The chosen site on this HNH endonuclease from Bacillales, a member of a nuclease family that cuts DNA, poses a mixed chemical problem. Its helices offer a greasy strip (Cys12, Leu15, Leu16, Val19, Ala20, Leu38) that rewards nonpolar side chains. Around that strip lie polar and charged groups: Lys11, Gln18, Gln22, Asn23, Asp34 and Lys37. A binder must bury the first set without leaving the second unsatisfied or facing a like charge.

The binder was a nanobody, numbered sequentially along the chain shown. In the starting design, Phe102, Phe104 and Leu106 of CDR3 covered much of the greasy strip. In CDR2, Leu57 lay on Val19, Pro58 and Tyr59 engaged Asn23 and Gln18, and Lys54 sat close to the target's Lys37, a like charge. Everything reported here, the structures as well as the outcomes, is computational prediction; no assay was run.

Target sequence: MSNLTKETFTKCINLLKQVAKQNELSELVISSKDVHKLVGGYPGKDHRMPVCCDAMYDAMSDKDEILEKPPKDKGASLKIKYYL

Starting design: QVQLVESGGGSVQAGGSLRLSCAASGSTSSLKVMGWFRQAPGKEREGVAALIVKIELPYYANSVKGRFTVSLDNAKNTVYLQMNSLKPEDTALYYCAASSNFIFPLFRAENWQYWGQGTQVTVSA

Folding the sequences together gives this model.
Amino acid sequence: MSNLTKETFTKCINLLKQVAKQNELSELVISSKDVHKLVGGYPGKDHRMPVCCDAMYDAMSDKDEILEKPPKDKGASLKIKYYL
Amino acid sequence: QVQLVESGGGSVQAGGSLRLSCAASGSTSSLKVMGWFRQAPGKEREGVAALIVKIELPYYANSVKGRFTVSLDNAKNTVYLQMNSLKPEDTALYYCAASSNFIFPLFRAENWQYWGQGTQVTVSA
């Protein structure tokens, strides 16, 4: 069972960027729902979606774009484009 | 409970190609990563290639990138390793591996949950 900390979500995001870079993609578009499903514990009563979203926001650089922002900022529909 | 069965190993001259297959059975819908490791005599087991199953993006060790291709046939629950431009240094026992848990870093063998018995690949000069 995965540890649902900001650090774990951050590691998942960084791994996805690393994999995308090796595949020569110029960008990575991911949703908070997808990140949380990869880490584990989602869907579920004990999910940590706000922590997952915090990791996704913190992983942004100046050029990155929020493609979809959930109504309360930290929901499962958050979608970010990370330029690689 | 997941069982992994490798096939396709054999002997080939340098510059040749081989295709390994790994059929997964059991509770395969929960798998998040699948991949290949290898172990040469006197060396530690090392990662070769991996797939994040849901997005089907591959990741390769630097020593095989551009020569090896990992792919997944979801309908057959089978992961493949196409090995081209083989070198004597690729000689090893190749293991299929899988996990229903997220693994970080990908090539840390001790974190992988399920293992096949291995298939031998021998590349002669």

## Ile52Val + Pro58Gly

This double mutant in CDR2 came out far behind the starting design in the prediction, so the starting design remained the working design. Ile52 had made only marginal contact with the target's Leu16, Val19 and Leu38. Pro58 had done more, lying against Asn23 and hydrogen-bonding to it through its own backbone. The mutant could not be placed reliably on the target, so its contacts cannot be compared. Glycine has no side chain to cover Asn23, which may have contributed, but the two mutations were not separated.

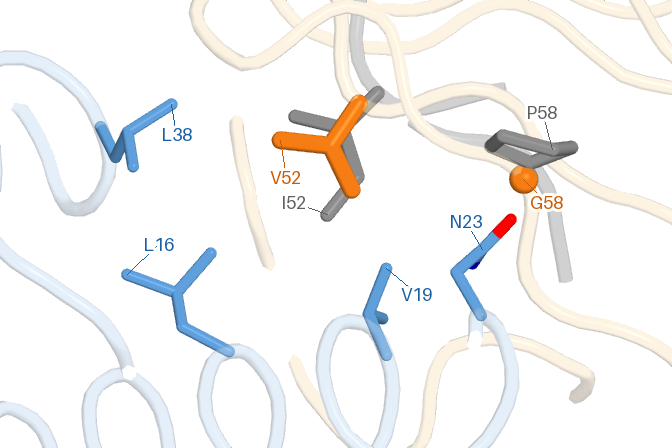
Close-up of Ile52Val and Pro58Gly, with the old side chains in gray, the new ones in orange and the target's Leu16, Val19, Asn23 and Leu38 in blue. Each close-up shows one of several predicted models, with close polar atoms joined by dashes; the text goes by what most predictions agree on, which may be fewer bonds.

## Val33Ile + Trp112Tyr

Combining a CDR1 mutation with one late in CDR3, this mutant was strongly disfavored by the calculation, and the working design did not change. Neither Val33 nor Trp112 had held a lasting contact with the target, and the model gave no trustworthy placement for the mutant. The contacts therefore do not explain the loss. An effect within the nanobody itself is possible, but nothing here shows it.

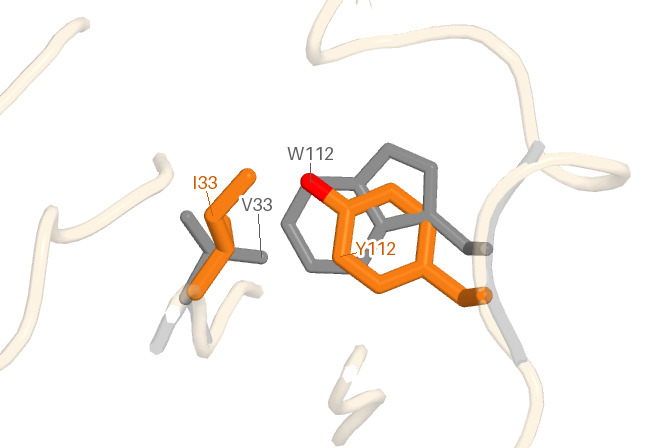
Close-up of Val33Ile and Trp112Tyr, with no target residue near enough to be drawn.

## Val33Ile + Pro105Glu

Here the same CDR1 mutation was paired with one in the middle of CDR3, and the mutant was expected to enhance affinity. It became the working design, carrying Ile33 and Glu105 forward. Neither new residue touched the target steadily. The changes appeared nearby: Lys32 now hydrogen-bonded to the backbone of the target's Leu38, and Phe104 reached Thr8 and Cys12 as well as Lys11. How the two mutations led to this is not clear from the contacts, and the credit cannot be divided. Since Ile33 was present in this mutant, it is unlikely to have caused the previous failure by itself, which turns suspicion toward the loss of Trp112.

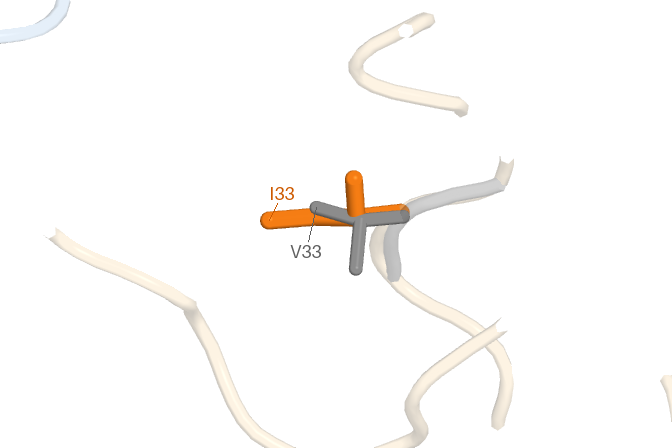
Close-up of Val33Ile, with no target residue near enough to be drawn.

## Pro58Ala + Phe104Leu

One mutation lay in CDR2 and the other in CDR3, and together they were predicted to reduce affinity severely; the working design was kept. Pro58 had covered Asn23 and bonded to it through its backbone, while Phe104 had rested on Thr8, Lys11 and Cys12. No dependable pose emerged for the mutant. Both replacements are smaller than the originals, so lost coverage is a reasonable inference, though the share of each is unknown.

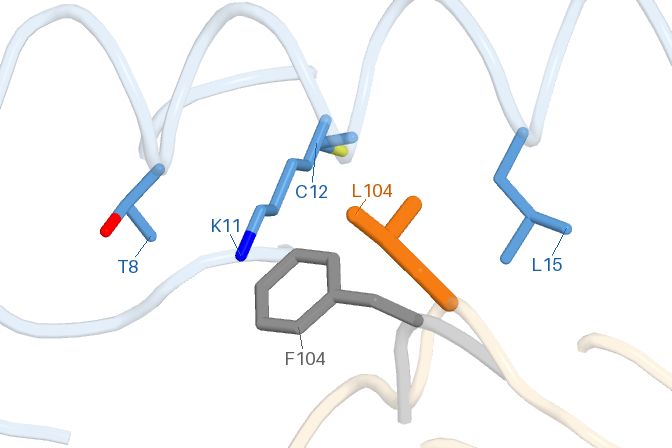
Close-up of Phe104Leu, with the mutant laid onto the earlier design's pose beside the target's Thr8, Lys11, Cys12 and Leu15.

## Glu105Asn + Phe107Leu

For this pair of CDR3 mutations the calculation showed essentially no change, and the working design stood. Neither Glu105 nor Phe107 had a steady contact with the target, and neither did Asn105 or Leu107. The result suggests that the negative charge of Glu105 was not essential, with the reservation that an effect of one mutation could have hidden an opposite effect of the other.

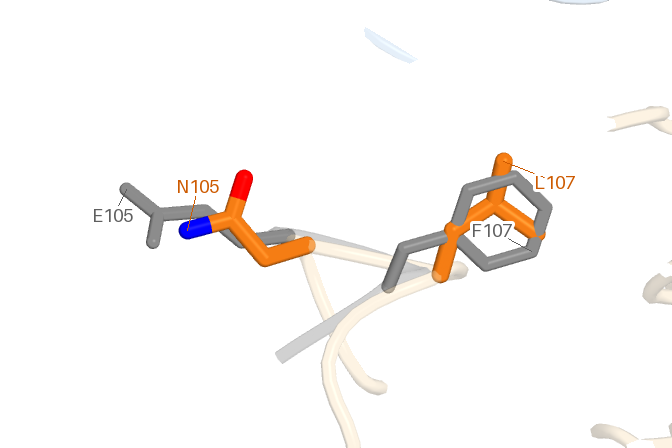
Close-up of Glu105Asn and Phe107Leu, with no target residue near enough to be drawn.

## Ala109Pro

This single mutation toward the end of CDR3 left the predicted affinity about where it was, and it was not carried forward. Ala109 had no steady partner on the target, and Pro109 found none. With no contact lost or gained, a neutral result is unsurprising.

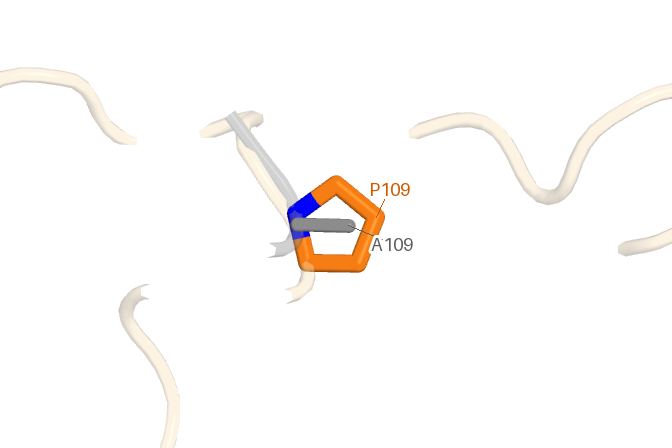
Close-up of Ala109Pro, with no target residue near enough to be drawn.

## Leu106Asn

Tested alone in CDR3, this mutation was expected to reduce affinity greatly, and the working design was retained. Leu106 had packed against the target's Leu15, one nonpolar side chain on another. The mutant's position on the target could not be predicted with confidence. The likely reason is polarity: asparagine is a poor replacement where a greasy side chain faces leucine. Because nothing else was altered, the loss can be assigned to this position.

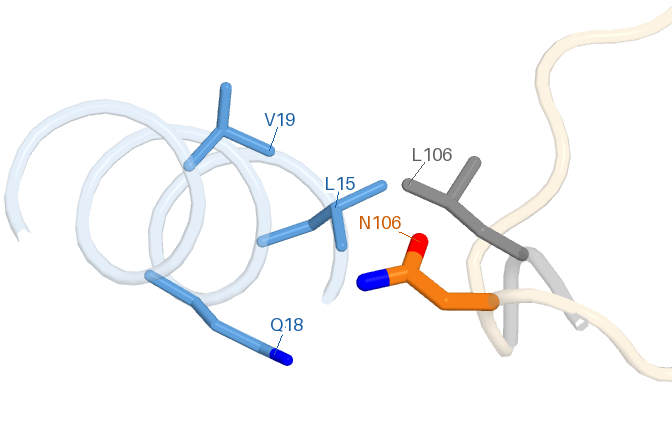
Close-up of Leu106Asn, with the mutant laid onto the earlier design's pose beside the target's Leu15, Gln18 and Val19.

## Leu57Ile

A swap between two nonpolar residues of the same size in CDR2, this mutant came out behind in the prediction, though not drastically, and was set aside. Leu57 had lain against the target's Val19, and Ile57 did the same. The listed contacts therefore do not account for the drop. The difference in side-chain branching may matter, but that remains a guess.

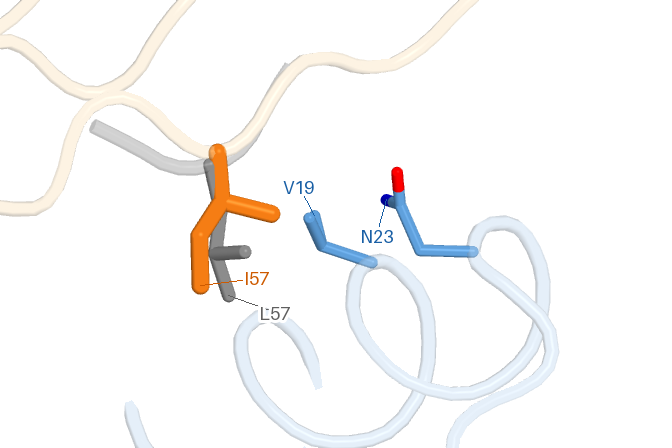
Close-up of Leu57Ile beside the target's Val19 and Asn23.

## Pro58Thr

Replacing Pro58 of CDR2 on its own was heavily disfavored by the calculation, and proline stayed in the working design. The backbone hydrogen bond to the target's Asn23 survived, and Thr58 added a second hydrogen bond to the same residue. What disappeared was the packing of the proline ring on Asn23. The inference is that this nonpolar coverage was worth more than an extra polar contact. As a single mutation, it shows that position 58 matters in its own right.

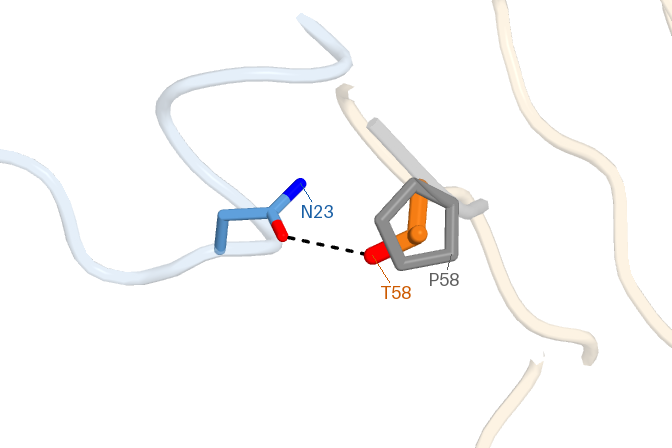
Close-up of Pro58Thr beside the target's Asn23.

## Lys32Tyr + Leu106Pro

This mutant, altered in CDR1 and CDR3, was predicted to bind far more weakly, and neither mutation was adopted. Lys32 had hydrogen-bonded to the backbone of Lys37 and Leu38 and lain against Leu38, while Leu106 had covered Leu15. The calculation did not settle on a pose. Losing leucine at 106 had already proved costly with asparagine, so Leu106Pro may account for much of the damage; the effect of Lys32Tyr cannot be read from this pair.

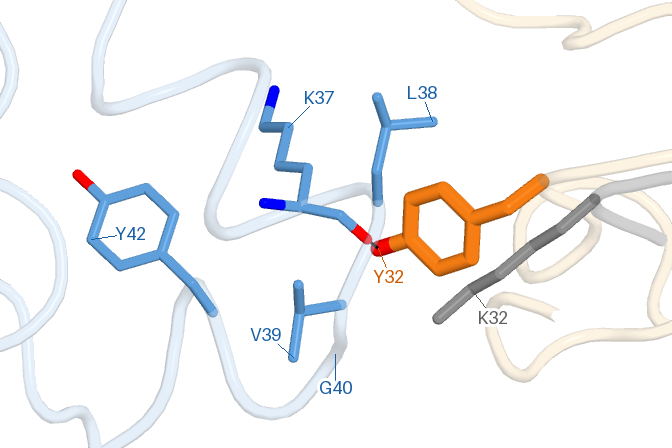
Close-up of Lys32Tyr beside the target's Lys37, Leu38, Val39, Gly40 and Tyr42.

## Ile52Gln + Phe104Ile

With one mutation in CDR2 and one in CDR3, this mutant fell far behind the working design, which was left as it was. Ile52 had only grazed Leu16, Val19 and Leu38, whereas Phe104 had packed on Thr8, Lys11 and Cys12. Again no reliable placement was obtained. Isoleucine lacks the broad aromatic face of phenylalanine, a plausible cause, but the polar glutamine at 52 may also have contributed.

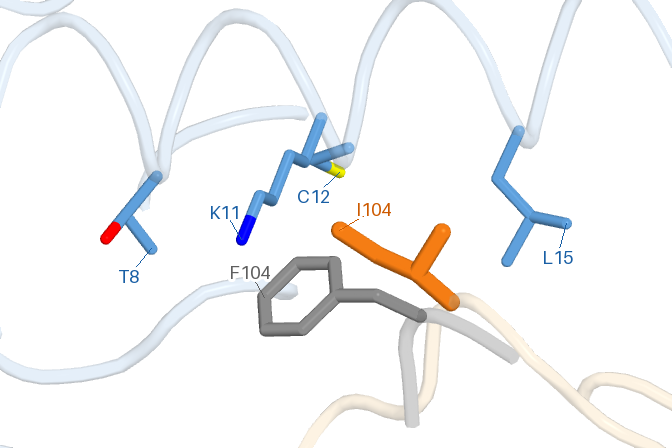
Close-up of Phe104Ile, with the mutant laid onto the earlier design's pose beside the target's Thr8, Lys11, Cys12 and Leu15.

## Asn101Arg

This single CDR3 mutation was computed to be neutral, and asparagine was kept. Asn101 had brushed against the target's Met1, and Arg101 made no lasting contact at all. So slight a contact was probably contributing little.

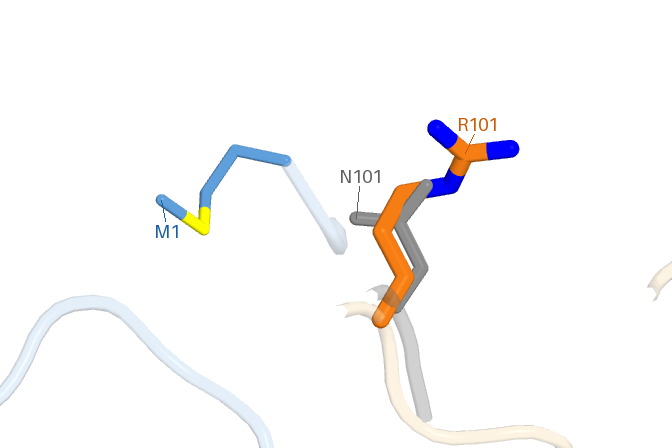
Close-up of Asn101Arg beside the target's Met1.

## Leu57Trp + Phe104His

The calculation strongly disfavored this combination of a CDR2 and a CDR3 mutation, and the working design persisted. Trp57 kept Val19 and added Leu25 and Leu28, and Ile52 gained packing on Leu38. On the other side, His104 held only Lys11, where Phe104 had also covered Thr8 and Cys12, and Lys32 lost its hydrogen bond to the backbone of Leu38. The added greasy contact at 57 evidently did not compensate. Histidine is smaller and more polar than phenylalanine, which may explain the shrunken contact at 104.

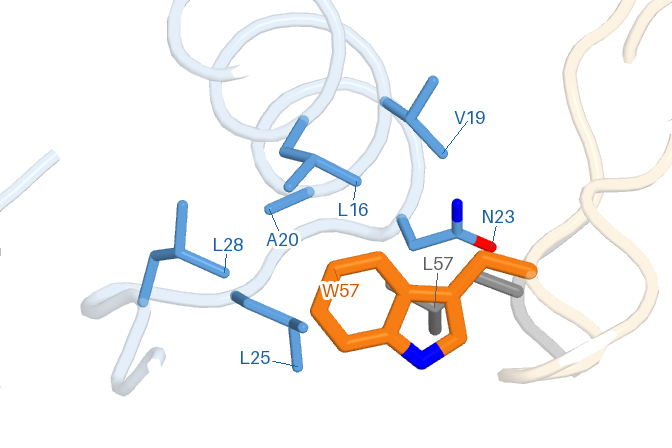
Close-up of Leu57Trp beside the target's Leu16, Val19, Ala20, Asn23, Leu25 and Leu28.

## Ser99Val + Phe104Leu

Both mutations lay in CDR3, and the pair was expected to reduce affinity sharply; it was not carried forward. Ser99 had no steady contact with the target, while Phe104 had its usual packing on Thr8, Lys11 and Cys12. The mutant gave no convincing pose. Loss of the aromatic ring is again the simplest inference, but Ser99Val was never tested separately.

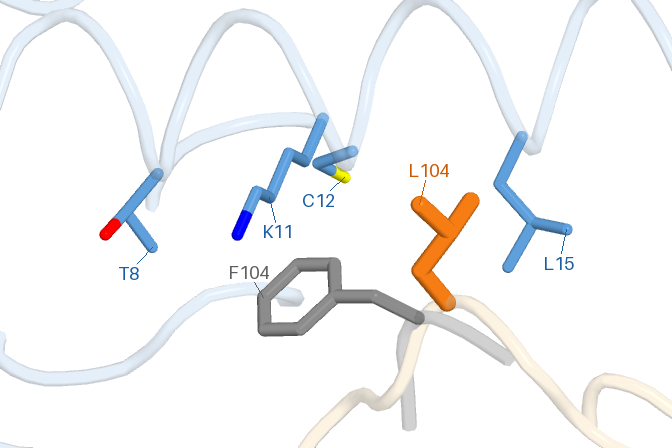
Close-up of Phe104Leu, with the mutant laid onto the earlier design's pose beside the target's Thr8, Lys11, Cys12 and Leu15.

## Ile33Val + Phe107Leu

This mutant returned position 33 of CDR1 to its original valine and changed Phe107 in CDR3. It came out ahead in the prediction and became the working design, now with Val33, Glu105 and Leu107. None of the exchanged residues, old or new, had a steady contact with the target, so the contacts do not explain the gain. Leu107 had appeared earlier beside Asn105 without benefit, and the present pair does not show which mutation helped.

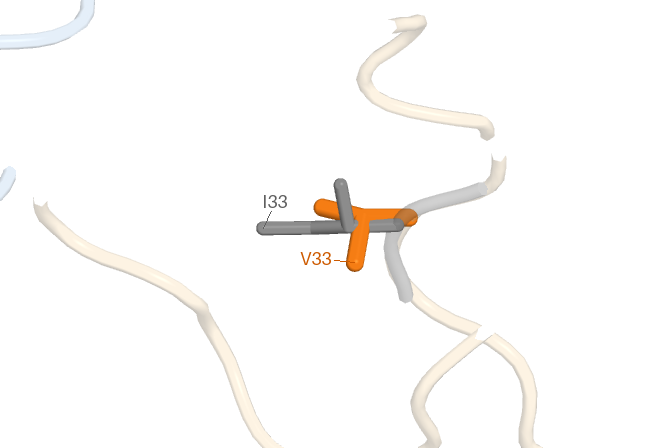
Close-up of Ile33Val, with no target residue near enough to be drawn.

## Pro58Gln + Tyr59Asn

Two neighboring CDR2 mutations gave a mutant predicted to be far weaker, and the working design was unchanged. Gln58 kept the backbone hydrogen bond to Asn23 but lost the packing. Asn59 exchanged Tyr59's hydrogen bond to Gln18 for one to Gln22 and rested on Val19 alone, where tyrosine had also covered Gln18 and Gln22. Tyr60 lost its backbone bond to Gln22, and new packing by Ile55 on Leu16 and Leu57 on Ala20 did not make up the difference. Lost side-chain coverage at both positions is the likely cause.

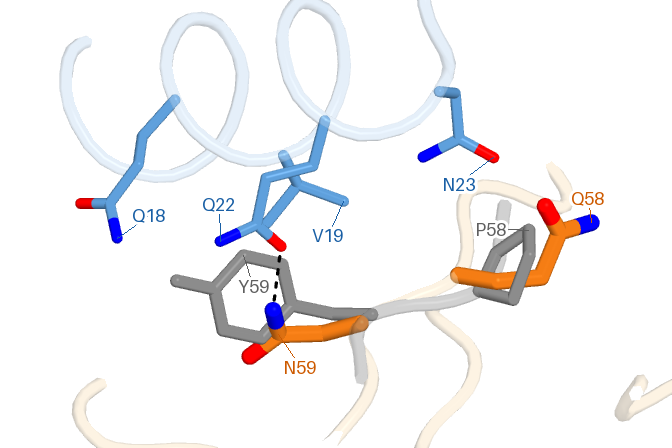
Close-up of Pro58Gln and Tyr59Asn beside the target's Gln18, Val19, Gln22 and Asn23.

## Lys54Gln

This single CDR2 mutation was favored by the calculation, and Gln54 entered the working design. Lys54 had formed a salt bridge with the target's Asp34. Gln54 gave that up, hydrogen-bonding instead to the backbone of Asp34 and packing on Leu38. The gain may reflect the removal of a positive charge from the neighborhood of the target's Lys37.

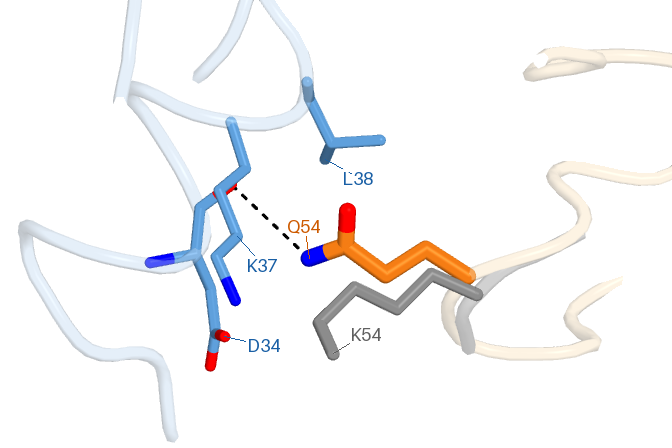
Close-up of Lys54Gln beside the target's Asp34, Lys37 and Leu38.

## Lys32Gln + Asn101Tyr

Pairing a CDR1 mutation with one in CDR3, this mutant was expected to reduce affinity, and the working design was kept. Gln32 preserved the hydrogen bonds to the backbone of Lys37 and Leu38 and even packed on Leu38. Tyr101 lost the faint touch on Met1, a loss that had cost nothing with arginine. The contacts thus leave the decline unexplained.

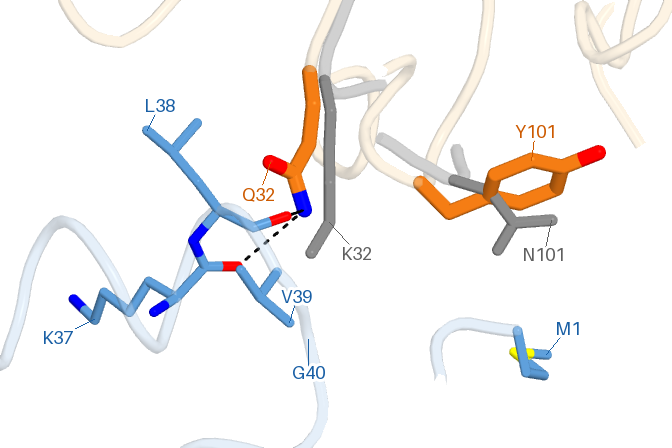
Close-up of Lys32Gln and Asn101Tyr beside the target's Met1, Lys37, Leu38, Val39 and Gly40.

## The final design

The best design was therefore the one completed by Lys54Gln. It differs from the start by Lys54Gln + Pro105Glu + Phe107Leu, and its predicted affinity is far better, with a confidently modelled interface.

Final design: QVQLVESGGGSVQAGGSLRLSCAASGSTSSLKVMGWFRQAPGKEREGVAALIVQIELPYYANSVKGRFTVSLDNAKNTVYLQMNSLKPEDTALYYCAASSNFIFELLRAENWQYWGQGTQVTVSA

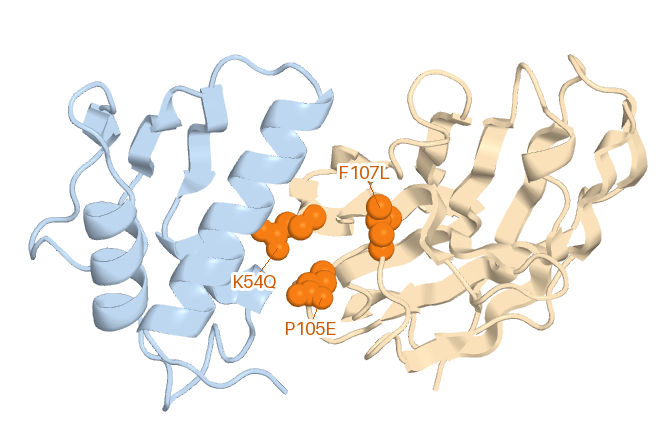
The whole final complex, with the target in pale blue, the binder in pale orange and the side chains of Gln54, Glu105 and Leu107 as orange spheres.

## What this target wants from a binder

The predictions favor a nonpolar CDR3 surface against the first helix. Leucine at 106 suits Leu15, and asparagine alone was enough to undo it. Phenylalanine at 104 suits Thr8, Lys11 and Cys12; leucine, isoleucine and histidine all accompanied large losses, though always with a second mutation. Phe102, on Cys12, Leu15 and Leu38, was never varied.

In CDR2, proline at 58 is favored for covering Asn23, since threonine failed alone despite an added hydrogen bond. Leucine at 57 is preferred to isoleucine, and tyrosine at 59 looks valuable for Gln18 and Gln22, although it was changed only together with Pro58. At 54, a neutral polar side chain is favored over lysine near Lys37. Lysine at 32 appears useful for the backbone of Lys37 and Leu38, but its replacements were tested only in pairs.

Positions 101 and 109 tolerated single changes, while the benefits seen with Glu105 and Leu107 remain shared with mutations at 33. The predictions advise against polar or shrunken side chains where the binder covers the greasy strip or Asn23, and against trading that coverage for one more hydrogen bond.